Mutating an antibody Fv against a heavy-metal-associated domain

The target is a heavy-metal-associated domain-containing protein from Micromonosporaceae, and the sequence used may be just one domain of it. The binding site covers one face of a helix, the loop leading into it, and neighboring strands and loops.

Target: MHEAVTYHLIVSGLSGVLDAVSVNDTLQGLPGVHHAHTSARTGRCVVDADPTTCDPQQLATALTIAGYPTEVEHP

Starting Fv: VH: EVKLLESGGGLVKPGGSLKLSCTASGISFGTKATSWVRQIPEKRLEWVASITTGDSTNYPDSVAGRFTISRDNVRNILYLQMSSLRSEDTALYYCARGDSLSYWGQGTLVTVSS VL: DIVMTQAAFSNPVTLGTSASISCRSTKSLADFDGDIDLYWYLQKPGQSPQLLIYQNDKRASGVPNRFSSSGSGTDFTLRISRVEAEDVGVYYCAQMLTLPITFGGGTKLEIK

Predicted starting complex, target first:
Amino acid sequence: MHEAVTYHLIVSGLSGVLDAVSVNDTLQGLPGVHHAHTSARTGRCVVDADPTTCDPQQLATALTIAGYPTEVEHP
Amino acid sequence: EVKLLESGGGLVKPGGSLKLSCTASGISFGTKATSWVRQIPEKRLEWVASITTGDSTNYPDSVAGRFTISRDNVRNILYLQMSSLRSEDTALYYCARGDSLSYWGQGTLVTVSS
Amino acid sequence: DIVMTQAAFSNPVTLGTSASISCRSTKSLADFDGDIDLYWYLQKPGQSPQLLIYQNDKRASGVPNRFSSSGSGTDFTLRISRVEAEDVGVYYCAQMLTLPITFGGGTKLEIK
Repeated sequence: MHEAVTYHLIVSGLSGVLDAVSVNDTLQGLPGVHHAHTSARTGRCVVDADPTTCDPQQLATALTIAGYPTEVEHP
Repeated sequence: EVKLLESGGGLVKPGGSLKLSCTASGISFGTKATSWVRQIPEKRLEWVASITTGDSTNYPDSVAGRFTISRDNVRNILYLQMSSLRSEDTALYYCARGDSLSYWGQGTLVTVSS
Repeated sequence: DIVMTQAAFSNPVTLGTSASISCRSTKSLADFDGDIDLYWYLQKPGQSPQLLIYQNDKRASGVPNRFSSSGSGTDFTLRISRVEAEDVGVYYCAQMLTLPITFGGGTKLEIK
């Protein structure tokens, strides 16, 4: 059993709450994603994921393709 | 003054298709999320489609695969293409604009009946 | 899906007194920033819905300050002080935290 990790993303292109909802739905449909939350106000996105099946750059790429330019936030 | 106006409703047989339109004045559809919400005969409100400024579209399971939201930002028109219509799709259909569904039209009635 | 629950009728109120309308969600509506994605709409007789309250406690433009909303977690209350005849209608709560966007069944405000 793999330990879940938390990824942090910065999402652009959000014009309001419906965009944030669409981002969460997109992420939660991807393999290895357990949970996602996005702030429409700040673009900060927090993703709980299985690191063996889910790579944070793949998440950022998926959101960018969906029309929400996204970067991985690293410490 | 913001005004939204729906059109295209009518009587259709089960399995049929309709395309609804919503026109707007005083506000642009391209700058905020825009949605279709229907009001079912028991007076329940049900969200049926949204399109974001980035053209992401979302639908509930009840209409997914049968309804398509789109918009023409040049003409400032929002559309809902409905197909494979069922009797339970009978409702008054509103367009609503904004992240908080801030502006609503008057609705256009769709009746699906044999 | 997050289910939003309202009683179909409020207790009838006398003009000029206060009314309260309750809404309950099956999950907390707070996001990780503390914003609460709870909305209130009024549908007056023969009209389309109109936004009253957004994000739990913010009044929409043009809404009188006698309308207020509070709550947290899963329990929310819309309060109307000094009820007027024009307040008659059906009040809907809604959540926009998760898809599908869902509405309560509506609460009809009645005047004695």

Nothing here was measured: every structure and every effect comes from a predictive model. Numbering runs sequentially along each chain rather than following an antibody scheme, and Fv residues are labeled heavy or light. Each variant is built on and compared with the best design so far, called the reference.

1. Light D33S changes a CDR-L1 aspartate that hydrogen bonds to target S39. The mutation is predicted to be neutral, so the starting design remains the reference. Serine only grazes target S39, R41 and T42, which suggests that the original hydrogen bond contributes little in this background.

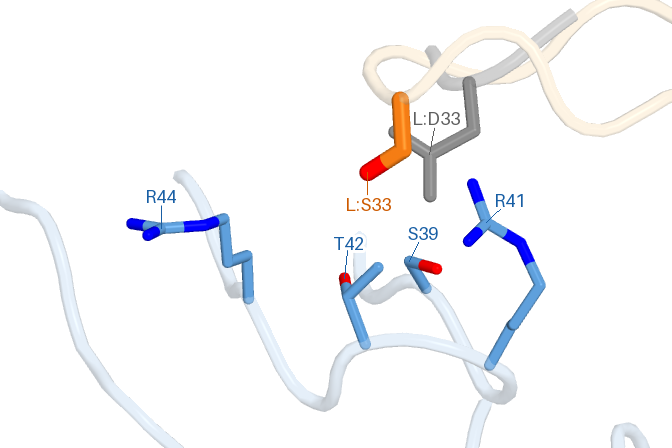
Light D33S near target S39, R41, T42 and R44, with the old side chain gray, the new one orange and the target blue. These views use one predicted model apiece and draw its polar contacts as dashes; some don't hold up in repeat predictions, and the text doesn't count them.

2. Heavy D99Q alters a CDR-H3 residue that rests against target G16 and hydrogen bonds to its backbone. This is predicted to strengthen binding greatly, and the variant becomes the reference. Glutamine lies along target S15, G16 and L18, hydrogen bonding to the backbone of V17, L18 and D19 and also to the D19 side chain. Elsewhere, heavy T53 gains hydrogen bonds to target D19, and heavy N58 settles against target S22. The longer amide probably reaches backbone groups left exposed at the start of the helix, while removing a negative charge near the acidic D19.

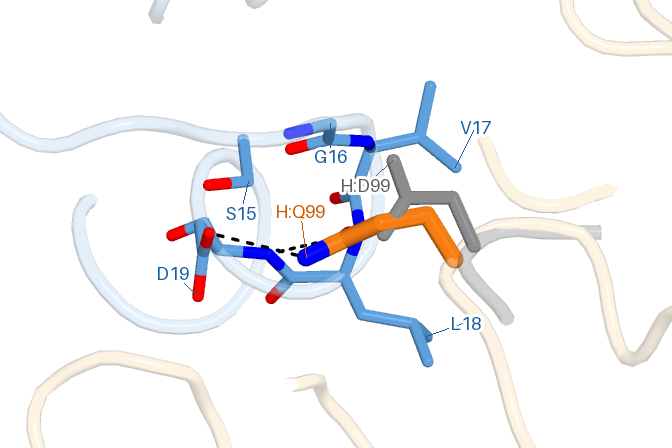
Heavy D99Q with target S15 through D19.

3. Heavy Q99N shortens that glutamine, while light L99M replaces a CDR-L3 leucine lying against target V21 and D25. The pair underperforms badly in silico and is dropped. Asparagine keeps contact with target L18 and D19 but loses the backbone hydrogen bonds, and methionine touches target V17 instead. The pose shifts, costing heavy T52, heavy N58 and light D31 their packing. A shorter reach at heavy 99 is a plausible cause, though either mutation could contribute.

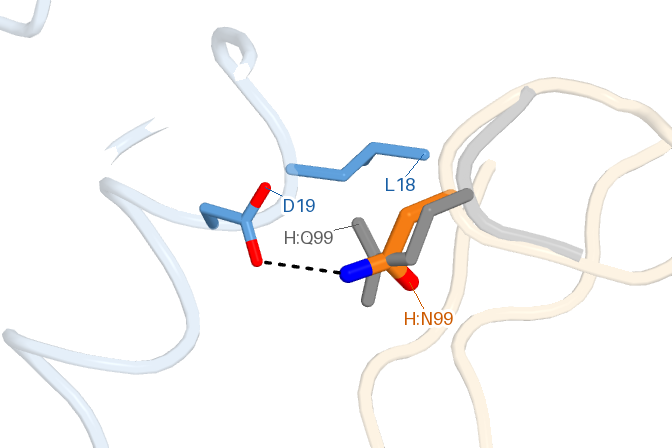
Heavy Q99N by target L18 and D19, with the earlier Fv overlaid on the variant's pose.

4. Light F32H and light D35P both fall in CDR-L1. The phenylalanine covers target H37, S39, R44 and V46, and the aspartate forms a salt bridge with target R41. The calculation strongly disfavors this variant, so the reference stands. The model cannot place the Fv with confidence, leaving no new contacts to interpret. Histidine is smaller and more polar than phenylalanine, and proline removes a charge and constrains the loop; either might be responsible.

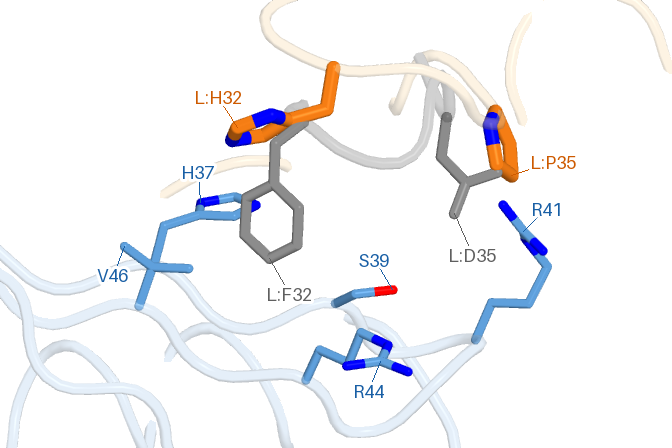
Light F32H and D35P overlaid on the reference pose, with target H37, S39, R41, R44 and V46.

5. Heavy Q99S puts a small hydroxyl side chain in place of the glutamine bonded to target V17, L18 and D19. The predicted effect is strongly negative, and glutamine stays. Serine still touches target G16, V17 and L18, but its hydrogen bonding is confined to the V17 backbone, and the heavy T53 backbone lets go of target D19. Polarity alone seems insufficient without glutamine's length.

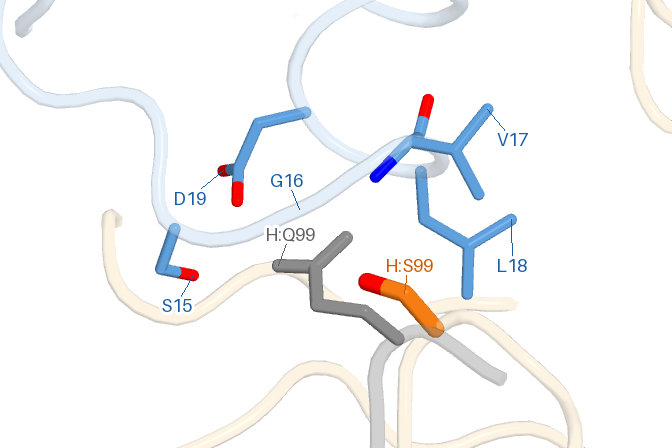
Heavy Q99S with target S15 through D19.

6. Light Y39D replaces a tyrosine that only brushes target V17. It is predicted to be highly deleterious and is not kept. No reliable pose emerges, and so slight a contact does not explain the loss. The ring may support the pairing of the heavy and light domains, or a charge may be poorly tolerated beside the hydrophobic valine.

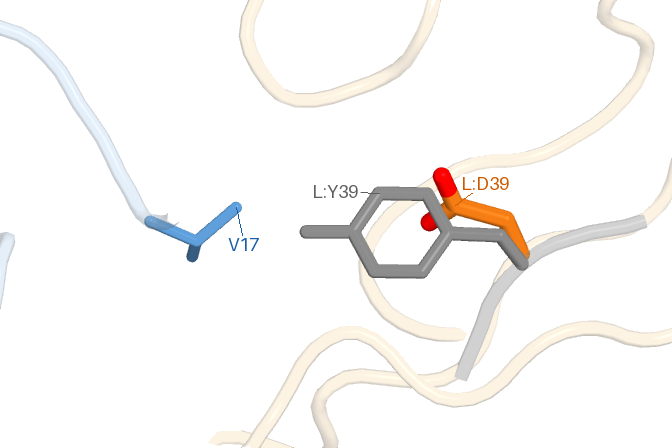
Light Y39D overlaid on the reference pose, beside target V17.

7. Heavy G98K adds a long, charged side chain where CDR-H3 skims target L18, and light D35Y replaces the salt-bridge partner of target R41. Together they are predicted to weaken binding, leaving the reference unchanged. Lysine finds no consistent partner, and tyrosine lies against R41 without a charge to pair with it. In the shifted pose, heavy S50 and T52 take over from heavy A33 on target L18. Heavy T52 trades its hydrogen bond with target Y68 for one with D19, while heavy T53 loses its backbone bond to D19. Crowding by lysine and the missing salt bridge are both possible causes.

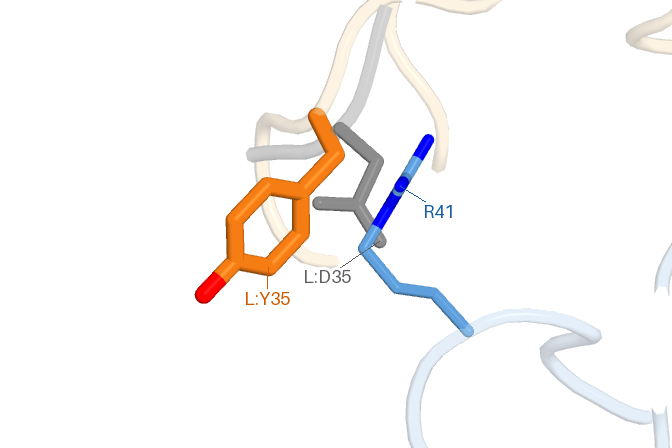
Light D35Y at target R41, with the earlier Fv overlaid on the variant's pose.

8. Light F32Y adds a hydroxyl to the ring covering the target's strands. Light D33L replaces an aspartate that, in the current reference, hydrogen bonds to target S39 and T42 and, through backbone, to R41. The reference outperforms this variant by a wide margin in silico and is retained. Tyrosine touches only target V46, leucine touches only S39 and makes no hydrogen bonds, and heavy N58 loses its bond to target D25. Since serine at light 33 is tolerated in the starting design, the trouble may be leucine's nonpolar bulk or the added hydroxyl rather than simply the missing aspartate.

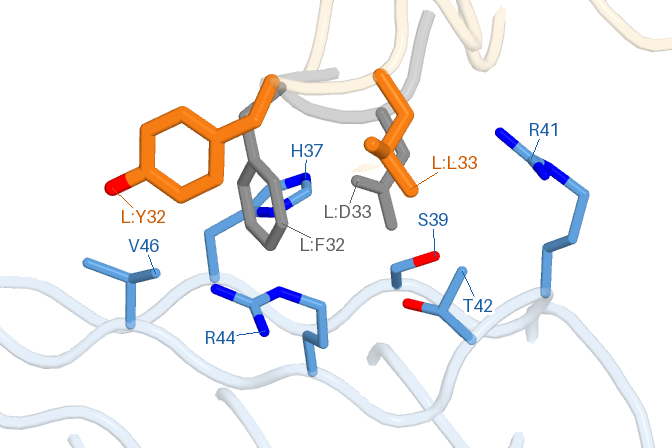
Light F32Y and D33L with target H37, S39, R41, T42, R44 and V46.

9. Heavy Q99L makes the residue at the start of the target helix nonpolar, and light M96Q makes a residue resting on target V17 polar. The combination is predicted to weaken binding severely and is set aside. The docking becomes uncertain. Leucine cannot supply glutamine's side-chain hydrogen bonds, and an amide is probably a poorer neighbor for valine than methionine is, but the two effects cannot be separated.

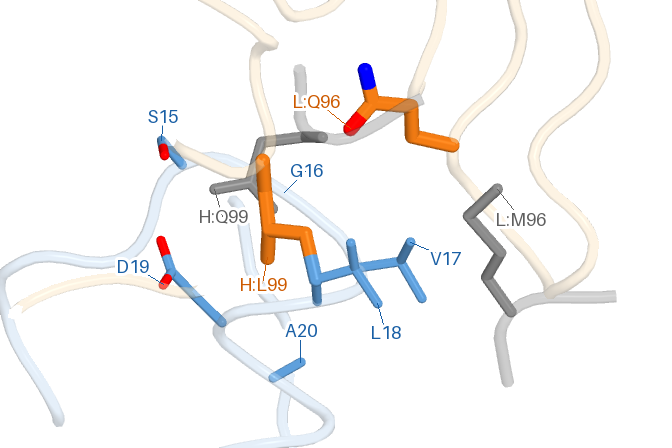
Heavy Q99L and light M96Q with target S15 through A20.

10. Heavy S35Y enlarges a CDR-H1 residue that makes only glancing contact with target L18. The predicted effect is large and negative, so serine stays. The model finds no dependable binding mode. This position usually lies low between the variable domains, and a tyrosine there may take up the room that L18 needs.

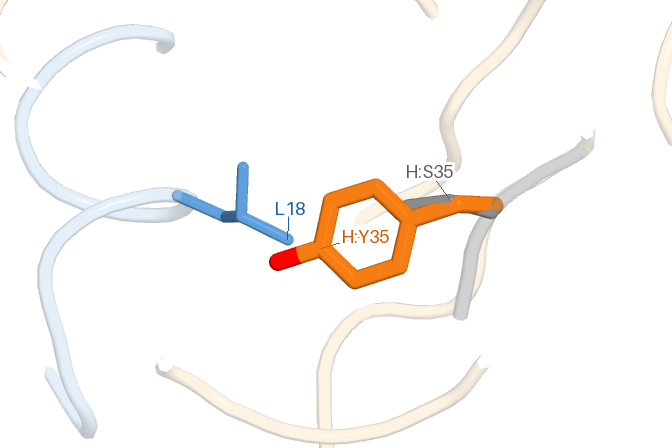
Heavy S35Y overlaid on the reference pose, beside target L18.

11. Heavy G54A and heavy S56I add nonpolar bulk to CDR-H2. The glycine makes a backbone hydrogen bond to target Y68, and the serine lightly touches target S22, A66 and Y68. This variant is favored by the calculation and becomes the reference, carrying both mutations forward with heavy Q99. Alanine now packs against target G67 and Y68 in place of that hydrogen bond, and isoleucine also sits against Y68. Better nonpolar coverage of the tyrosine likely explains the gain, although neither mutation can be credited alone.

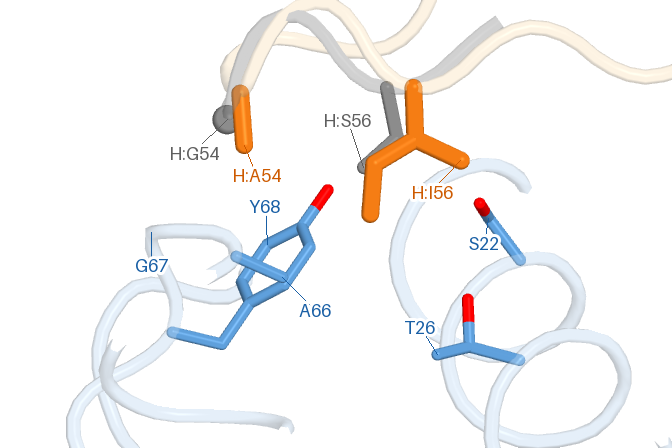
Heavy G54A and S56I with target S22, T26, A66, G67 and Y68.

12. Heavy T52S removes a methyl group from a CDR-H2 threonine that presses against target D19 and hydrogen bonds to Y68. It is predicted to be severely deleterious, and the reference holds. The Fv no longer docks convincingly. Because serine keeps the hydroxyl, the methyl may be what fills the space and orients that hydroxyl, though this is a surprisingly large effect for so small a change.

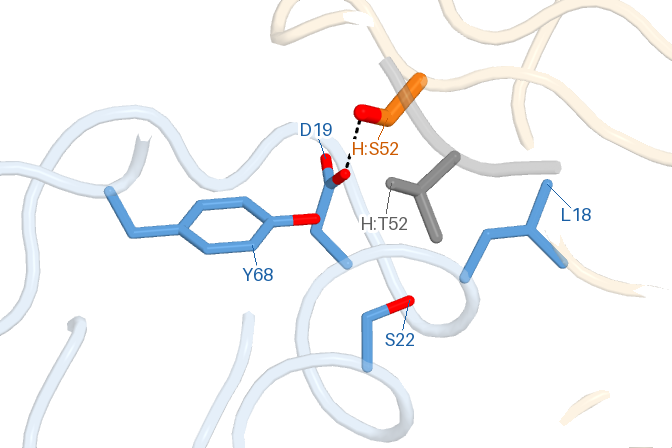
Heavy T52S with target L18, D19, S22 and Y68.

13. Heavy S50Q lengthens a residue at the edge of target L18, and light M96R replaces the methionine against target V17. The calculation heavily disfavors the pair, and neither is kept. No trustworthy pose is available to inspect. Both mutations put larger polar groups next to hydrophobic target residues, so crowding or a buried charge is a reasonable guess.

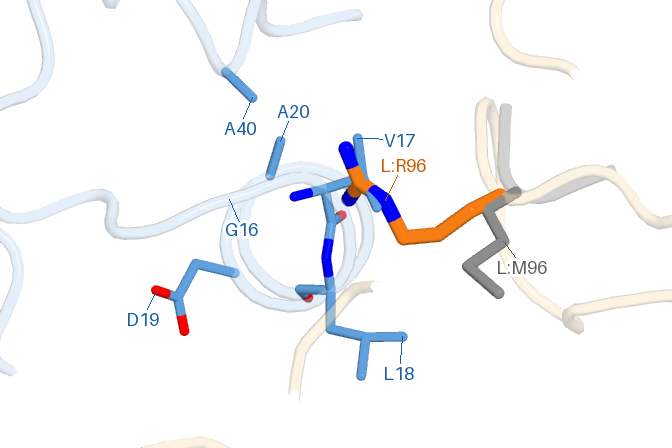
Light M96R overlaid on the reference pose, with target G16 through A20 and A40.

14. Heavy N58K replaces an asparagine hydrogen bonded to target S22 and D25, while light L99Q replaces the leucine on target V21 and D25. This variant falls far short of the reference in silico and is discarded. Its placement on the target is unresolved. Lysine might seem a good partner for D25, but it cannot reproduce the amide's donor and acceptor geometry, and glutamine offers V21 a less hydrophobic surface. Either could account for the result.

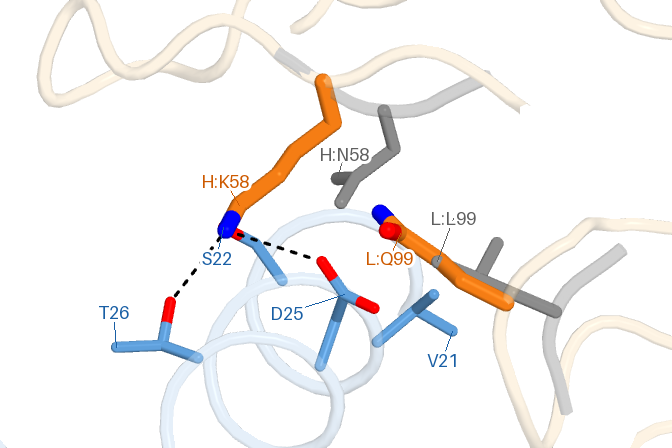
Heavy N58K and light L99Q with target V21, S22, D25 and T26.

15. Light L99M, this time on its own, changes the same leucine against target V21 and D25. The predicted effect is negative, so leucine stays. Methionine keeps the V21 contact but loses D25, and light D33 no longer packs against target T42. The branched side chain appears to fit this helix face better. Methionine may therefore account for part of the larger loss in variant 3, although the backgrounds differ.

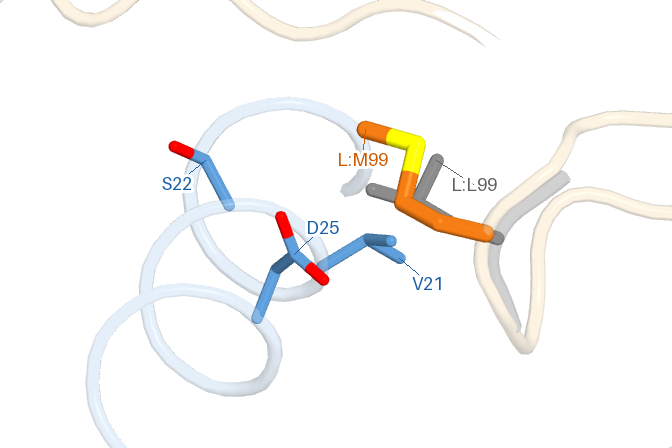
Light L99M with target V21, S22 and D25.

The best design overall is variant 11, which carries heavy D99Q, G54A and S56I. It far outperforms the starting Fv in silico, and its interface is predicted with confidence.

Final Fv: VH: EVKLLESGGGLVKPGGSLKLSCTASGISFGTKATSWVRQIPEKRLEWVASITTADITNYPDSVAGRFTISRDNVRNILYLQMSSLRSEDTALYYCARGQSLSYWGQGTLVTVSS VL: DIVMTQAAFSNPVTLGTSASISCRSTKSLADFDGDIDLYWYLQKPGQSPQLLIYQNDKRASGVPNRFSSSGSGTDFTLRISRVEAEDVGVYYCAQMLTLPITFGGGTKLEIK

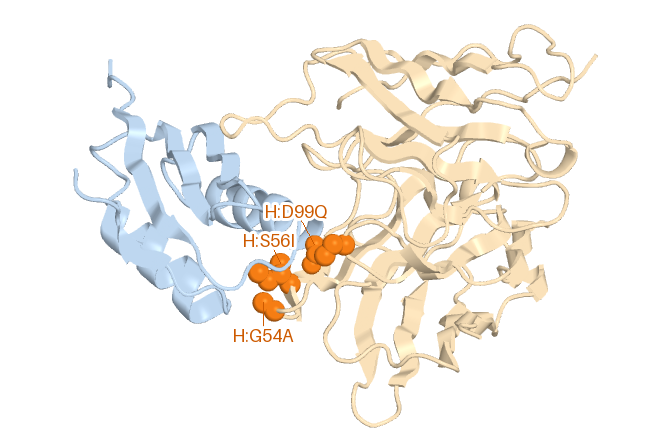
The final complex, with the target pale blue, the Fv pale orange and the side chains that differ from the start as orange spheres.

Above all, the predictions favor glutamine at heavy 99, a neutral side chain long enough to hydrogen bond along the start of the target helix. Aspartate and serine do much worse there, as do the double variants containing asparagine or leucine. Around target D19 and Y68, the favored arrangement is threonine at heavy 52 and 53, with nonpolar alanine and isoleucine at heavy 54 and 56. Farther along the helix, heavy N58 pairs with target S22 and D25, and leucine is preferred to methionine at light 99.

Target V17 and L18 are met by nonpolar light M96, light I101 and heavy A33. The calculations suggest keeping heavy 35, 50 and 98 small, retaining light Y39 and avoiding new charges near this patch. On the target's strands and the loop between them, the favored design keeps light F32 as an aromatic cover, a small polar residue at light 33, and light D35 opposite target R41. Of these, light F32 and D35 are only ever changed alongside another residue, as are heavy 50, 58 and 98 and light 96, so those preferences are less certain.